# Designing a minibinder for a phage portal protein

The target is a phage portal protein from Lactobacillales, possibly a single domain of it.

Target sequence: TSFTSVRALRNSDVFAAVRIIASDIASSPIQLVKNNMPQADTELVKLLNEKPNSEMDGWHLKFALAVNMLLNGNSFAEIKRNGEKVEEIHLLPNSSVTVTQLDNGTLSYQIGDKKRRVKSSDILHFKYFTQDGLTGLPPLYALRD

Starting binder: RRLDPVRARIVIRQRLKIRDGGEEYEVILHSDRDVPALRNDDVIFLPLGDLVFEIDPDGRAVLVRLR

Structure prediction before any mutation:
Amino acid sequence: TSFTSVRALRNSDVFAAVRIIASDIASSPIQLVKNNMPQADTELVKLLNEKPNSEMDGWHLKFALAVNMLLNGNSFAEIKRNGEKVEEIHLLPNSSVTVTQLDNGTLSYQIGDKKRRVKSSDILHFKYFTQDGLTGLPPLYALRD
Amino acid sequence: RRLDPVRARIVIRQRLKIRDGGEEYEVILHSDRDVPALRNDDVIFLPLGDLVFEIDPDGRAVLVRLR
Repeated sequence: TSFTSVRALRNSDVFAAVRIIASDIASSPIQLVKNNMPQADTELVKLLNEKPNSEMDGWHLKFALAVNMLLNGNSFAEIKRNGEKVEEIHLLPNSSVTVTQLDNGTLSYQIGDKKRRVKSSDILHFKYFTQDGLTGLPPLYALRD
Repeated sequence: RRLDPVRARIVIRQRLKIRDGGEEYEVILHSDRDVPALRNDDVIFLPLGDLVFEIDPDGRAVLVRLR
């Protein structure tokens, strides 16, 4: 098409687009909903939006998750629990996560060099534009030819 | 044909489940943003920096909702 003469993407242009969208996501409160009822001022809402762990605040966690999702099509956070209660949410580097589909169709997550298994219920797995509902594709590679 | 200036709406919405204290919740991560764009007939072009993105209404690489 005539539009195929548009120059190819540069890394700086991709990063600029990603920064705009990721900053918007990071500046927006994560909503928590139960039975179609928004939750406000709960400990979980505060944990997600303000202080998910000792190393990142809510803005930085959201920003990193969004950047990874937009650049890779996937982003991951591990849920750390005290009993049944969520205690912290930690960003996982994409390179540290291996996702495998088991024969029963569920996903298995292995983390790090020692391939520590983590239950899917202890992973937040954000998927941008997925073909199979299981893993995401990078947004810039999923544009129609 | 001319490229007509329009406004495009970029929506990112992620919905995940999380369990806390024996209860199940939905976590919603959302961005909804209007940006300037260009239109030629039914095709929307989204300029980001020096680049123009072509948006497919079939939902592939949805950075812009066209409806």

Every structure and every change in binding described here is a prediction, not a measurement.

## Around the binder's second strand

What happens when the binder's valine 27 goes to glutamate, in its second strand, and valine 43 to arginine, in its third?

Result: The variant is predicted to improve binding and becomes the reference, the design to build on. Val27 only grazed the target, whereas Glu27 rests against target Ile30. Position 43 makes no lasting contact either way. The binder also shifts, so neither replacement can take sole credit.

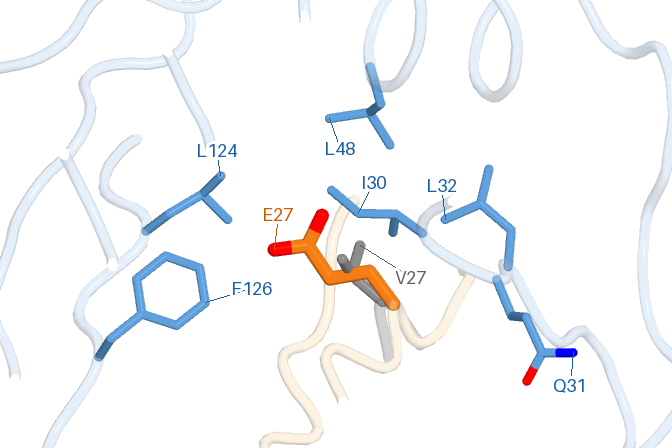
Valine 27 to glutamate near target Ile30 and Leu32, with the old side chain gray, the new one orange and target residues blue. Here and below, any dashes link polar atoms that lie close in one sampled model; the text counts only contacts that most of the models share.

What about isoleucine 18 to methionine, in the first strand, with glutamate 27 to leucine?

Result: This variant ranks far lower, and the model cannot place it reliably. Ile18 lay against target Leu44 and Ile79, and Glu27 against Ile30. Flexible methionine may fit that greasy patch less well, though either replacement could be responsible.

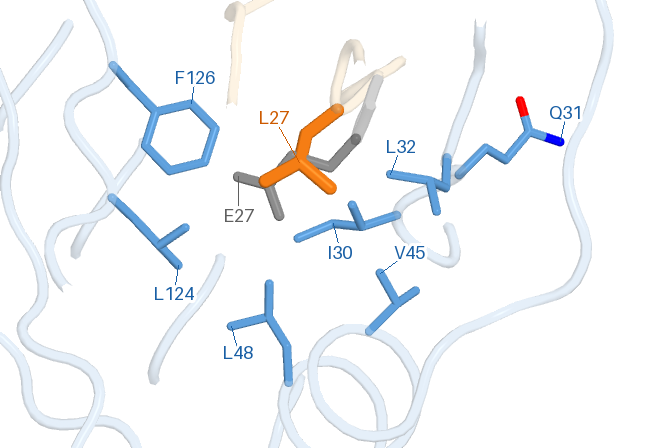
Glutamate 27 to leucine near target Ile30, Gln31 and Leu32.

How does arginine 39 to leucine fare alongside leucine 66 to isoleucine, in the tail?

Result: Binding is predicted to be weaker, and the pose is uncertain. Arg39 had no stable contact, while Leu66 touched target Phe3. Isoleucine branches nearer the backbone, which might spoil that fit.

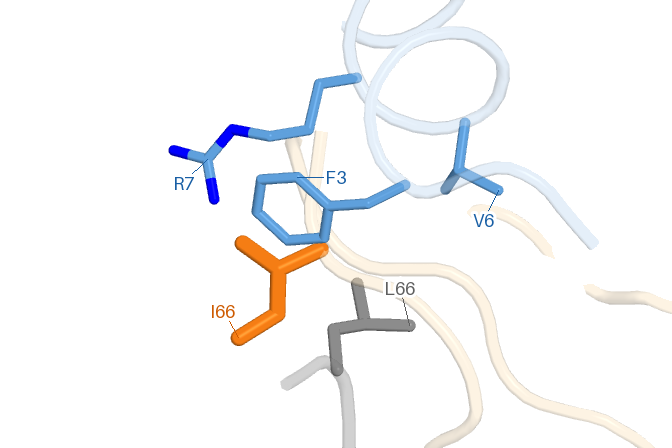
Leucine 66 to isoleucine, overlaid on the reference pose near target Phe3 and Val6.

Does aspartate 32 to asparagine make a difference?

Result: It is inferior by the score. The backbone of Asp32 hydrogen-bonded to target Asp24, which Asn32 merely brushes. The binder moves and loses contact with target Ser5 and Val6. Since the bond came from the backbone, the side chain probably acts indirectly.

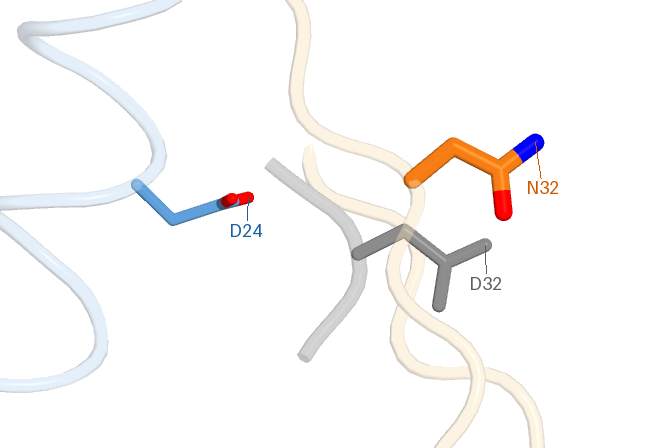
Aspartate 32 to asparagine beside target Asp24.

## The turns and the strand pairing

What follows from arginine 7 to threonine and aspartate 20 to isoleucine, at opposite ends of the first strand?

Result: The variant is far less likely to bind, by the model, and has no dependable pose. Arg7 only skimmed target Ile20, but Asp20 sat against target Leu44 and Val86 and hydrogen-bonded to the Val86 backbone. Isoleucine's side chain cannot make that bond, a plausible cause.

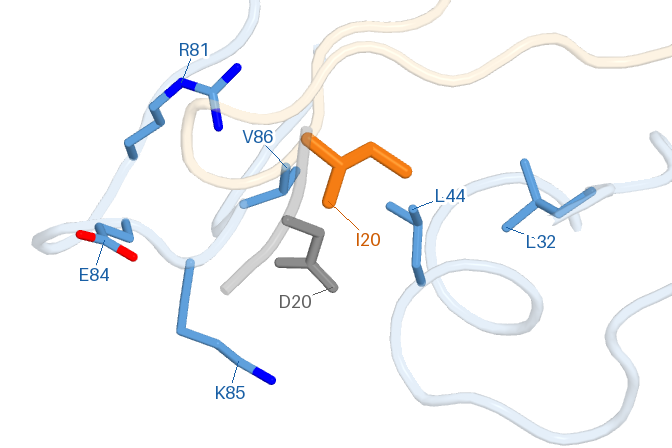
Aspartate 20 to isoleucine, overlaid on the reference pose near target Leu44, Lys85 and Val86.

And aspartate 50 to serine, in a loop, with leucine 63 to lysine, in the fifth strand?

Result: The pair is predicted to impair binding, leaving the placement unclear. Asp50 formed a salt bridge with target Arg10, which uncharged serine cannot keep. Leu63 had no consistent contact, but its replacement may also matter.

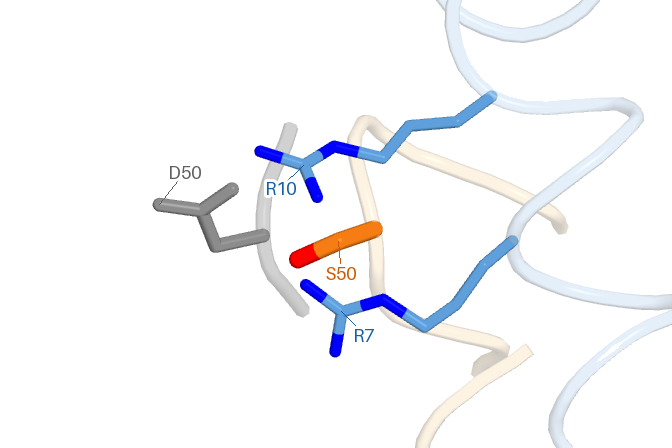
Aspartate 50 to serine, overlaid on the reference pose near target Arg7 and Arg10.

What does glutamate 26 to proline do in the second strand?

Result: It ranks far below the reference, with no trustworthy pose. Glu26 paired backbone to backbone with target Val33. Proline lacks an amide hydrogen and bends strands, so it probably breaks this pairing.

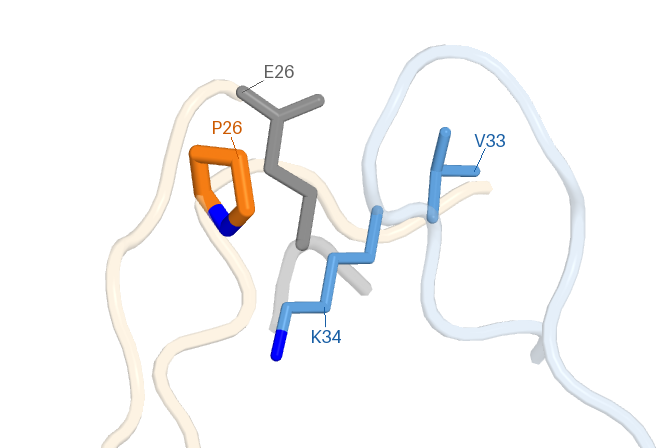
Glutamate 26 to proline beside target Val33 and Lys34.

## Around the binder's later strands and tail

How do phenylalanine 53 to tyrosine, in the fourth strand, and valine 62 to phenylalanine, in the fifth, compare?

Result: The variant is predicted to bind more tightly and is the new reference. Phe53 leaned on target Phe129, while Tyr53 meets target Tyr128. Phe62 lightly touches Phe129, where valine made no lasting contact. These target rings may welcome aromatic partners, though the two effects cannot be separated. The salt bridge from binder Asp50 disappears, so it seems dispensable here.

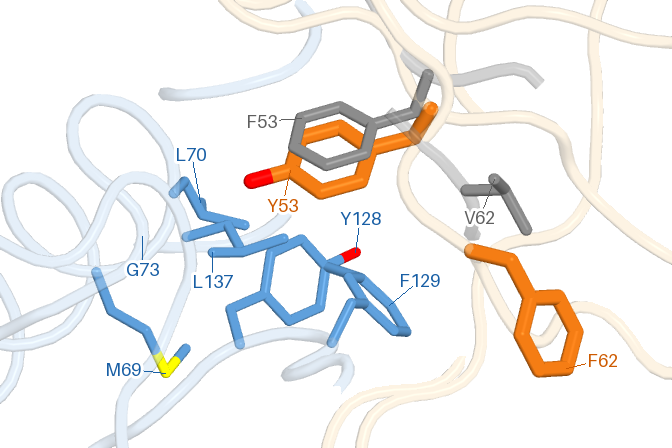
Phenylalanine 53 to tyrosine and valine 62 to phenylalanine near target Leu70, Tyr128 and Phe129.

Does arginine 67 to glycine, at the tail's tip, change anything?

Result: The model finds it less likely to bind. Arg67 just reached target Ser2, and glycine has no stable contact. So small a loss does not readily explain the outcome.

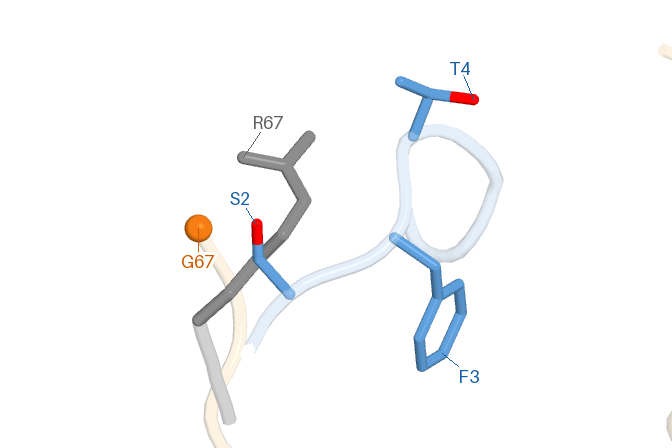
Arginine 67 to glycine near target Ser2, Phe3 and Thr4.

What comes of isoleucine 10 to arginine, in the first strand, plus leucine 63 to valine?

Result: Predicted binding is much weaker. Ile10 packed against target Ile21, whereas Arg10 forms a salt bridge with target Asp24. Val63 loses leucine's faint contacts with target Phe129 and Gln131. The binder shifts, and its Ser31 and Asp32 lose their hydrogen bonds to Asp24, suggesting that the new bridge displaces established partners.

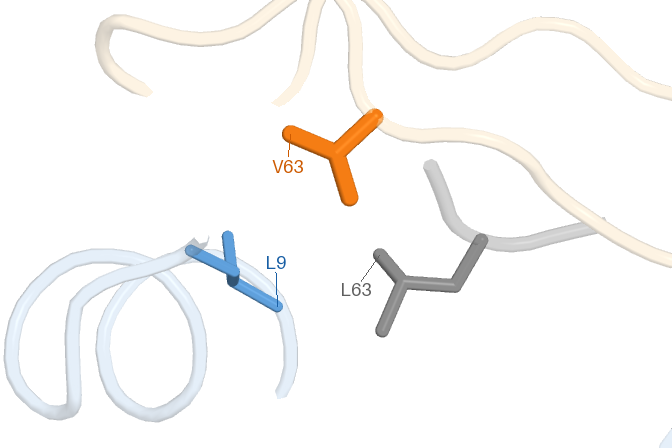
Leucine 63 to valine near target Leu9, with the old binder overlaid on the new pose.

What if tyrosine 53 goes to leucine and arginine 60 to proline, in the fifth strand?

Result: The variant is greatly inferior by the score, and its position is unresolved. Leucine removes the ring that met target Tyr128. Arg60 had no persistent contact, but proline could distort its strand.

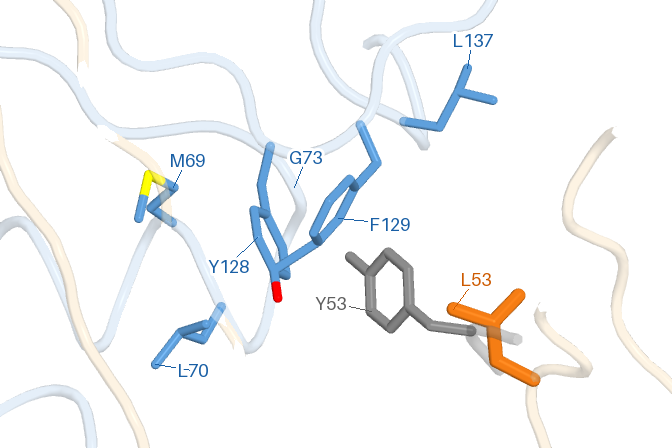
Tyrosine 53 to leucine, overlaid on the reference pose near target Tyr128 and Phe129.

## The first strand and its neighbours

How does glutamine 14 to glutamate do with proline 36 to glutamine, in the second strand?

Result: It ranks much lower and cannot be placed with confidence. Gln14 lay against target Met69 and Phe126 and hydrogen-bonded to the Lys127 backbone. Pro36 touched target Asp13 and Ala17. A charge among nonpolar neighbours may be costly, as may losing proline's rigid shape.

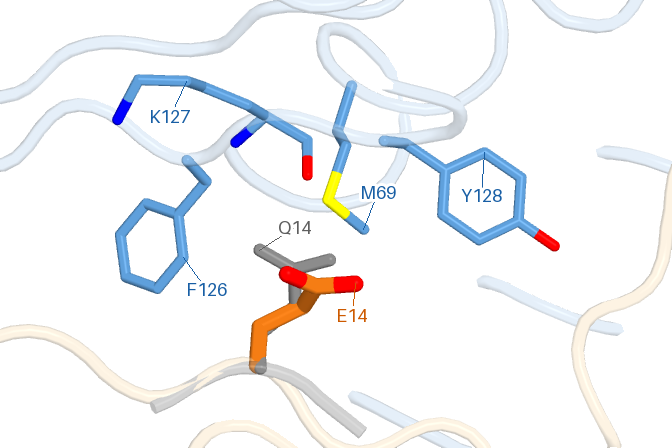
Glutamine 14 to glutamate near target Met69, Phe126 and Lys127.

What about glutamine 14 to phenylalanine together with arginine 60 to proline?

Result: The combination is predicted to impair binding severely. Phe14 gives up glutamine's hydrogen bond and packs against target Ile25, Leu65 and Phe126. Pro60, unlike arginine, settles against target Met69 and Phe126 through Tyr128. The binder shifts, pulling its Ile10 off target Ile21 and its Ile12 off Tyr128.

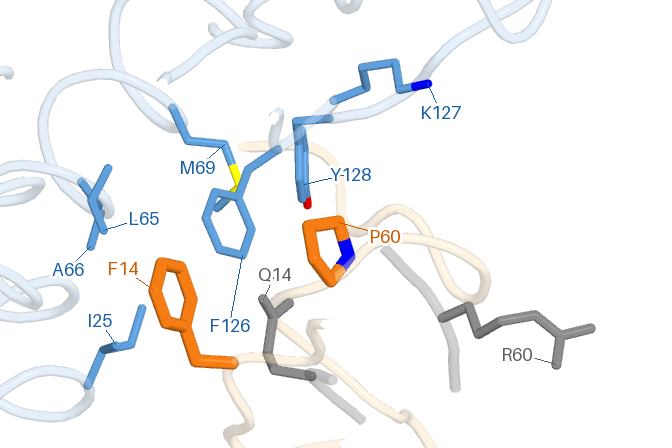
Glutamine 14 to phenylalanine and arginine 60 to proline near target Met69 and Phe126, with the old binder overlaid on the new pose.

And glutamine 14 to phenylalanine alone?

Result: This variant is superior by the score and becomes the reference. Phe14 keeps glutamine's contacts with target Met69 and Phe126 and adds Ile25 and Ala66. Filling this hydrophobic pocket apparently outweighs the lost hydrogen bond. The comparison points to Pro60 as the cause of the previous variant's drop.

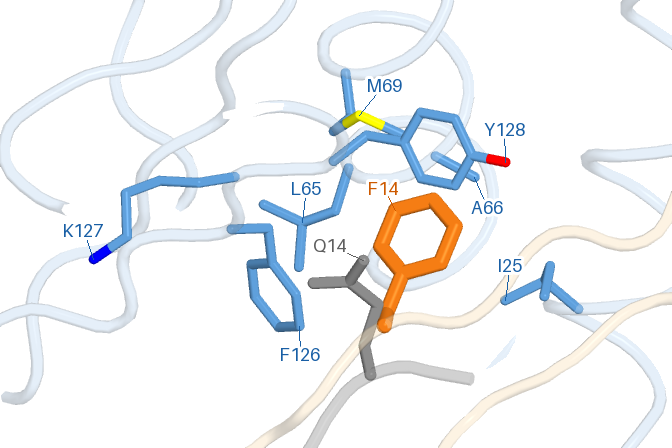
Glutamine 14 to phenylalanine among target Ile25, Ala66, Met69 and Phe126.

What results from aspartate 20 to tyrosine with isoleucine 28 to valine, in the second strand?

Result: The variant is predicted to bind far more weakly. Asp20 had a salt bridge with target Lys85 and a hydrogen bond to the Val86 backbone. Tyr20 instead lies among target Leu32, Leu44, Ile79 and Leu124 and bonds to Arg81, while position 28 stays out of steady contact. The bulky ring may drive the accompanying shift, which separates binder Phe14 from target Met69.

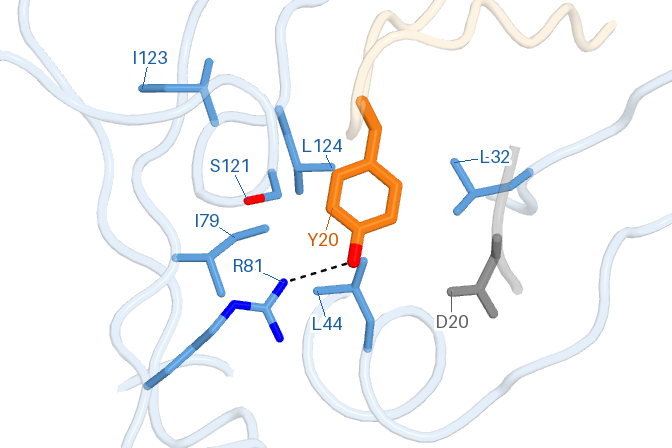
Aspartate 20 to tyrosine near target Leu44, Ile79 and Arg81, with the old binder overlaid on the new pose.

How does glutamate 27 to valine fare with arginine 60 to proline?

Result: It ranks far lower. Glu27 packed against target Ile30 and Gln31, which valine only grazes. Pro60 gains contact with target Tyr128 and Phe129, but the binder moves and its Phe14 leaves target Ile25. Proline is again suspect, so valine's share is unclear.

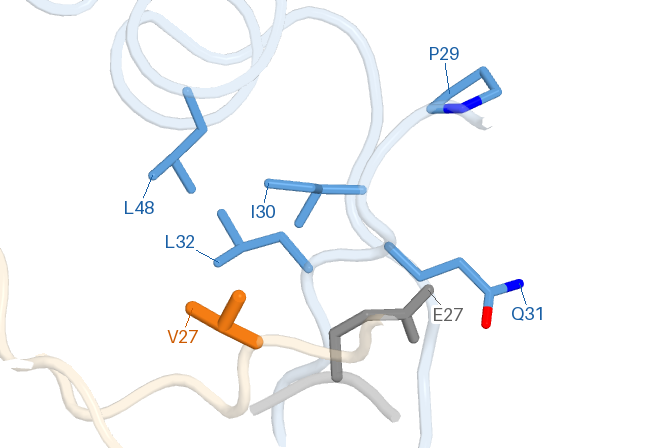
Glutamate 27 to valine near target Ile30, Gln31 and Leu32.

## What this target wants from a binder

The best design carries Phe14, Glu27, Arg43, Tyr53 and Phe62. It ranks far above the start, and its modelled interface is confident.

Final binder: RRLDPVRARIVIRFRLKIRDGGEEYEEILHSDRDVPALRNDDRIFLPLGDLVYEIDPDGRAFLVRLR

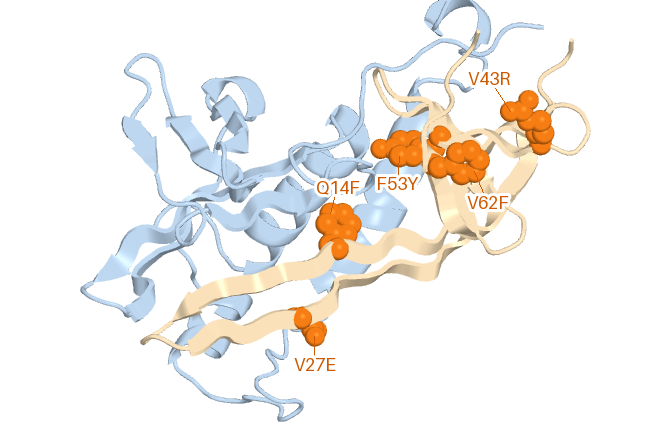
The final complex, with the target pale blue, the binder pale orange and side chains that differ from the start as orange spheres.

The predictions favor an aromatic ring at binder position 14, in the pocket of target Ile25, Ala66, Met69 and Phe126. This is the only gain traced to a single replacement. They also favor nonpolar binder side chains on nonpolar patches: Ile10 against target Ile21, and Ile18 against Leu44 and Ile79. Binder Tyr53 packs with target Tyr128 and Phe129 and, in the final model, hydrogen-bonds to the Leu70 backbone.

Polar contacts appear to hold the binder in register. The favored design keeps Asp20 at target Lys85 and Val86, Glu26 paired with target Val33, Glu27 against target Ile30 and Gln31, and Ser31, Asp32 and Arg33 around target Asp24.

The predictions argue against proline at binder positions 26 and 60. Less certainly, since these came with other replacements, they disfavor charge at 10 or 14 and hydrophobic or bulky residues at 20. Several variants that gain contacts while displacing the binder rank lower, so judge each new contact by what it costs elsewhere.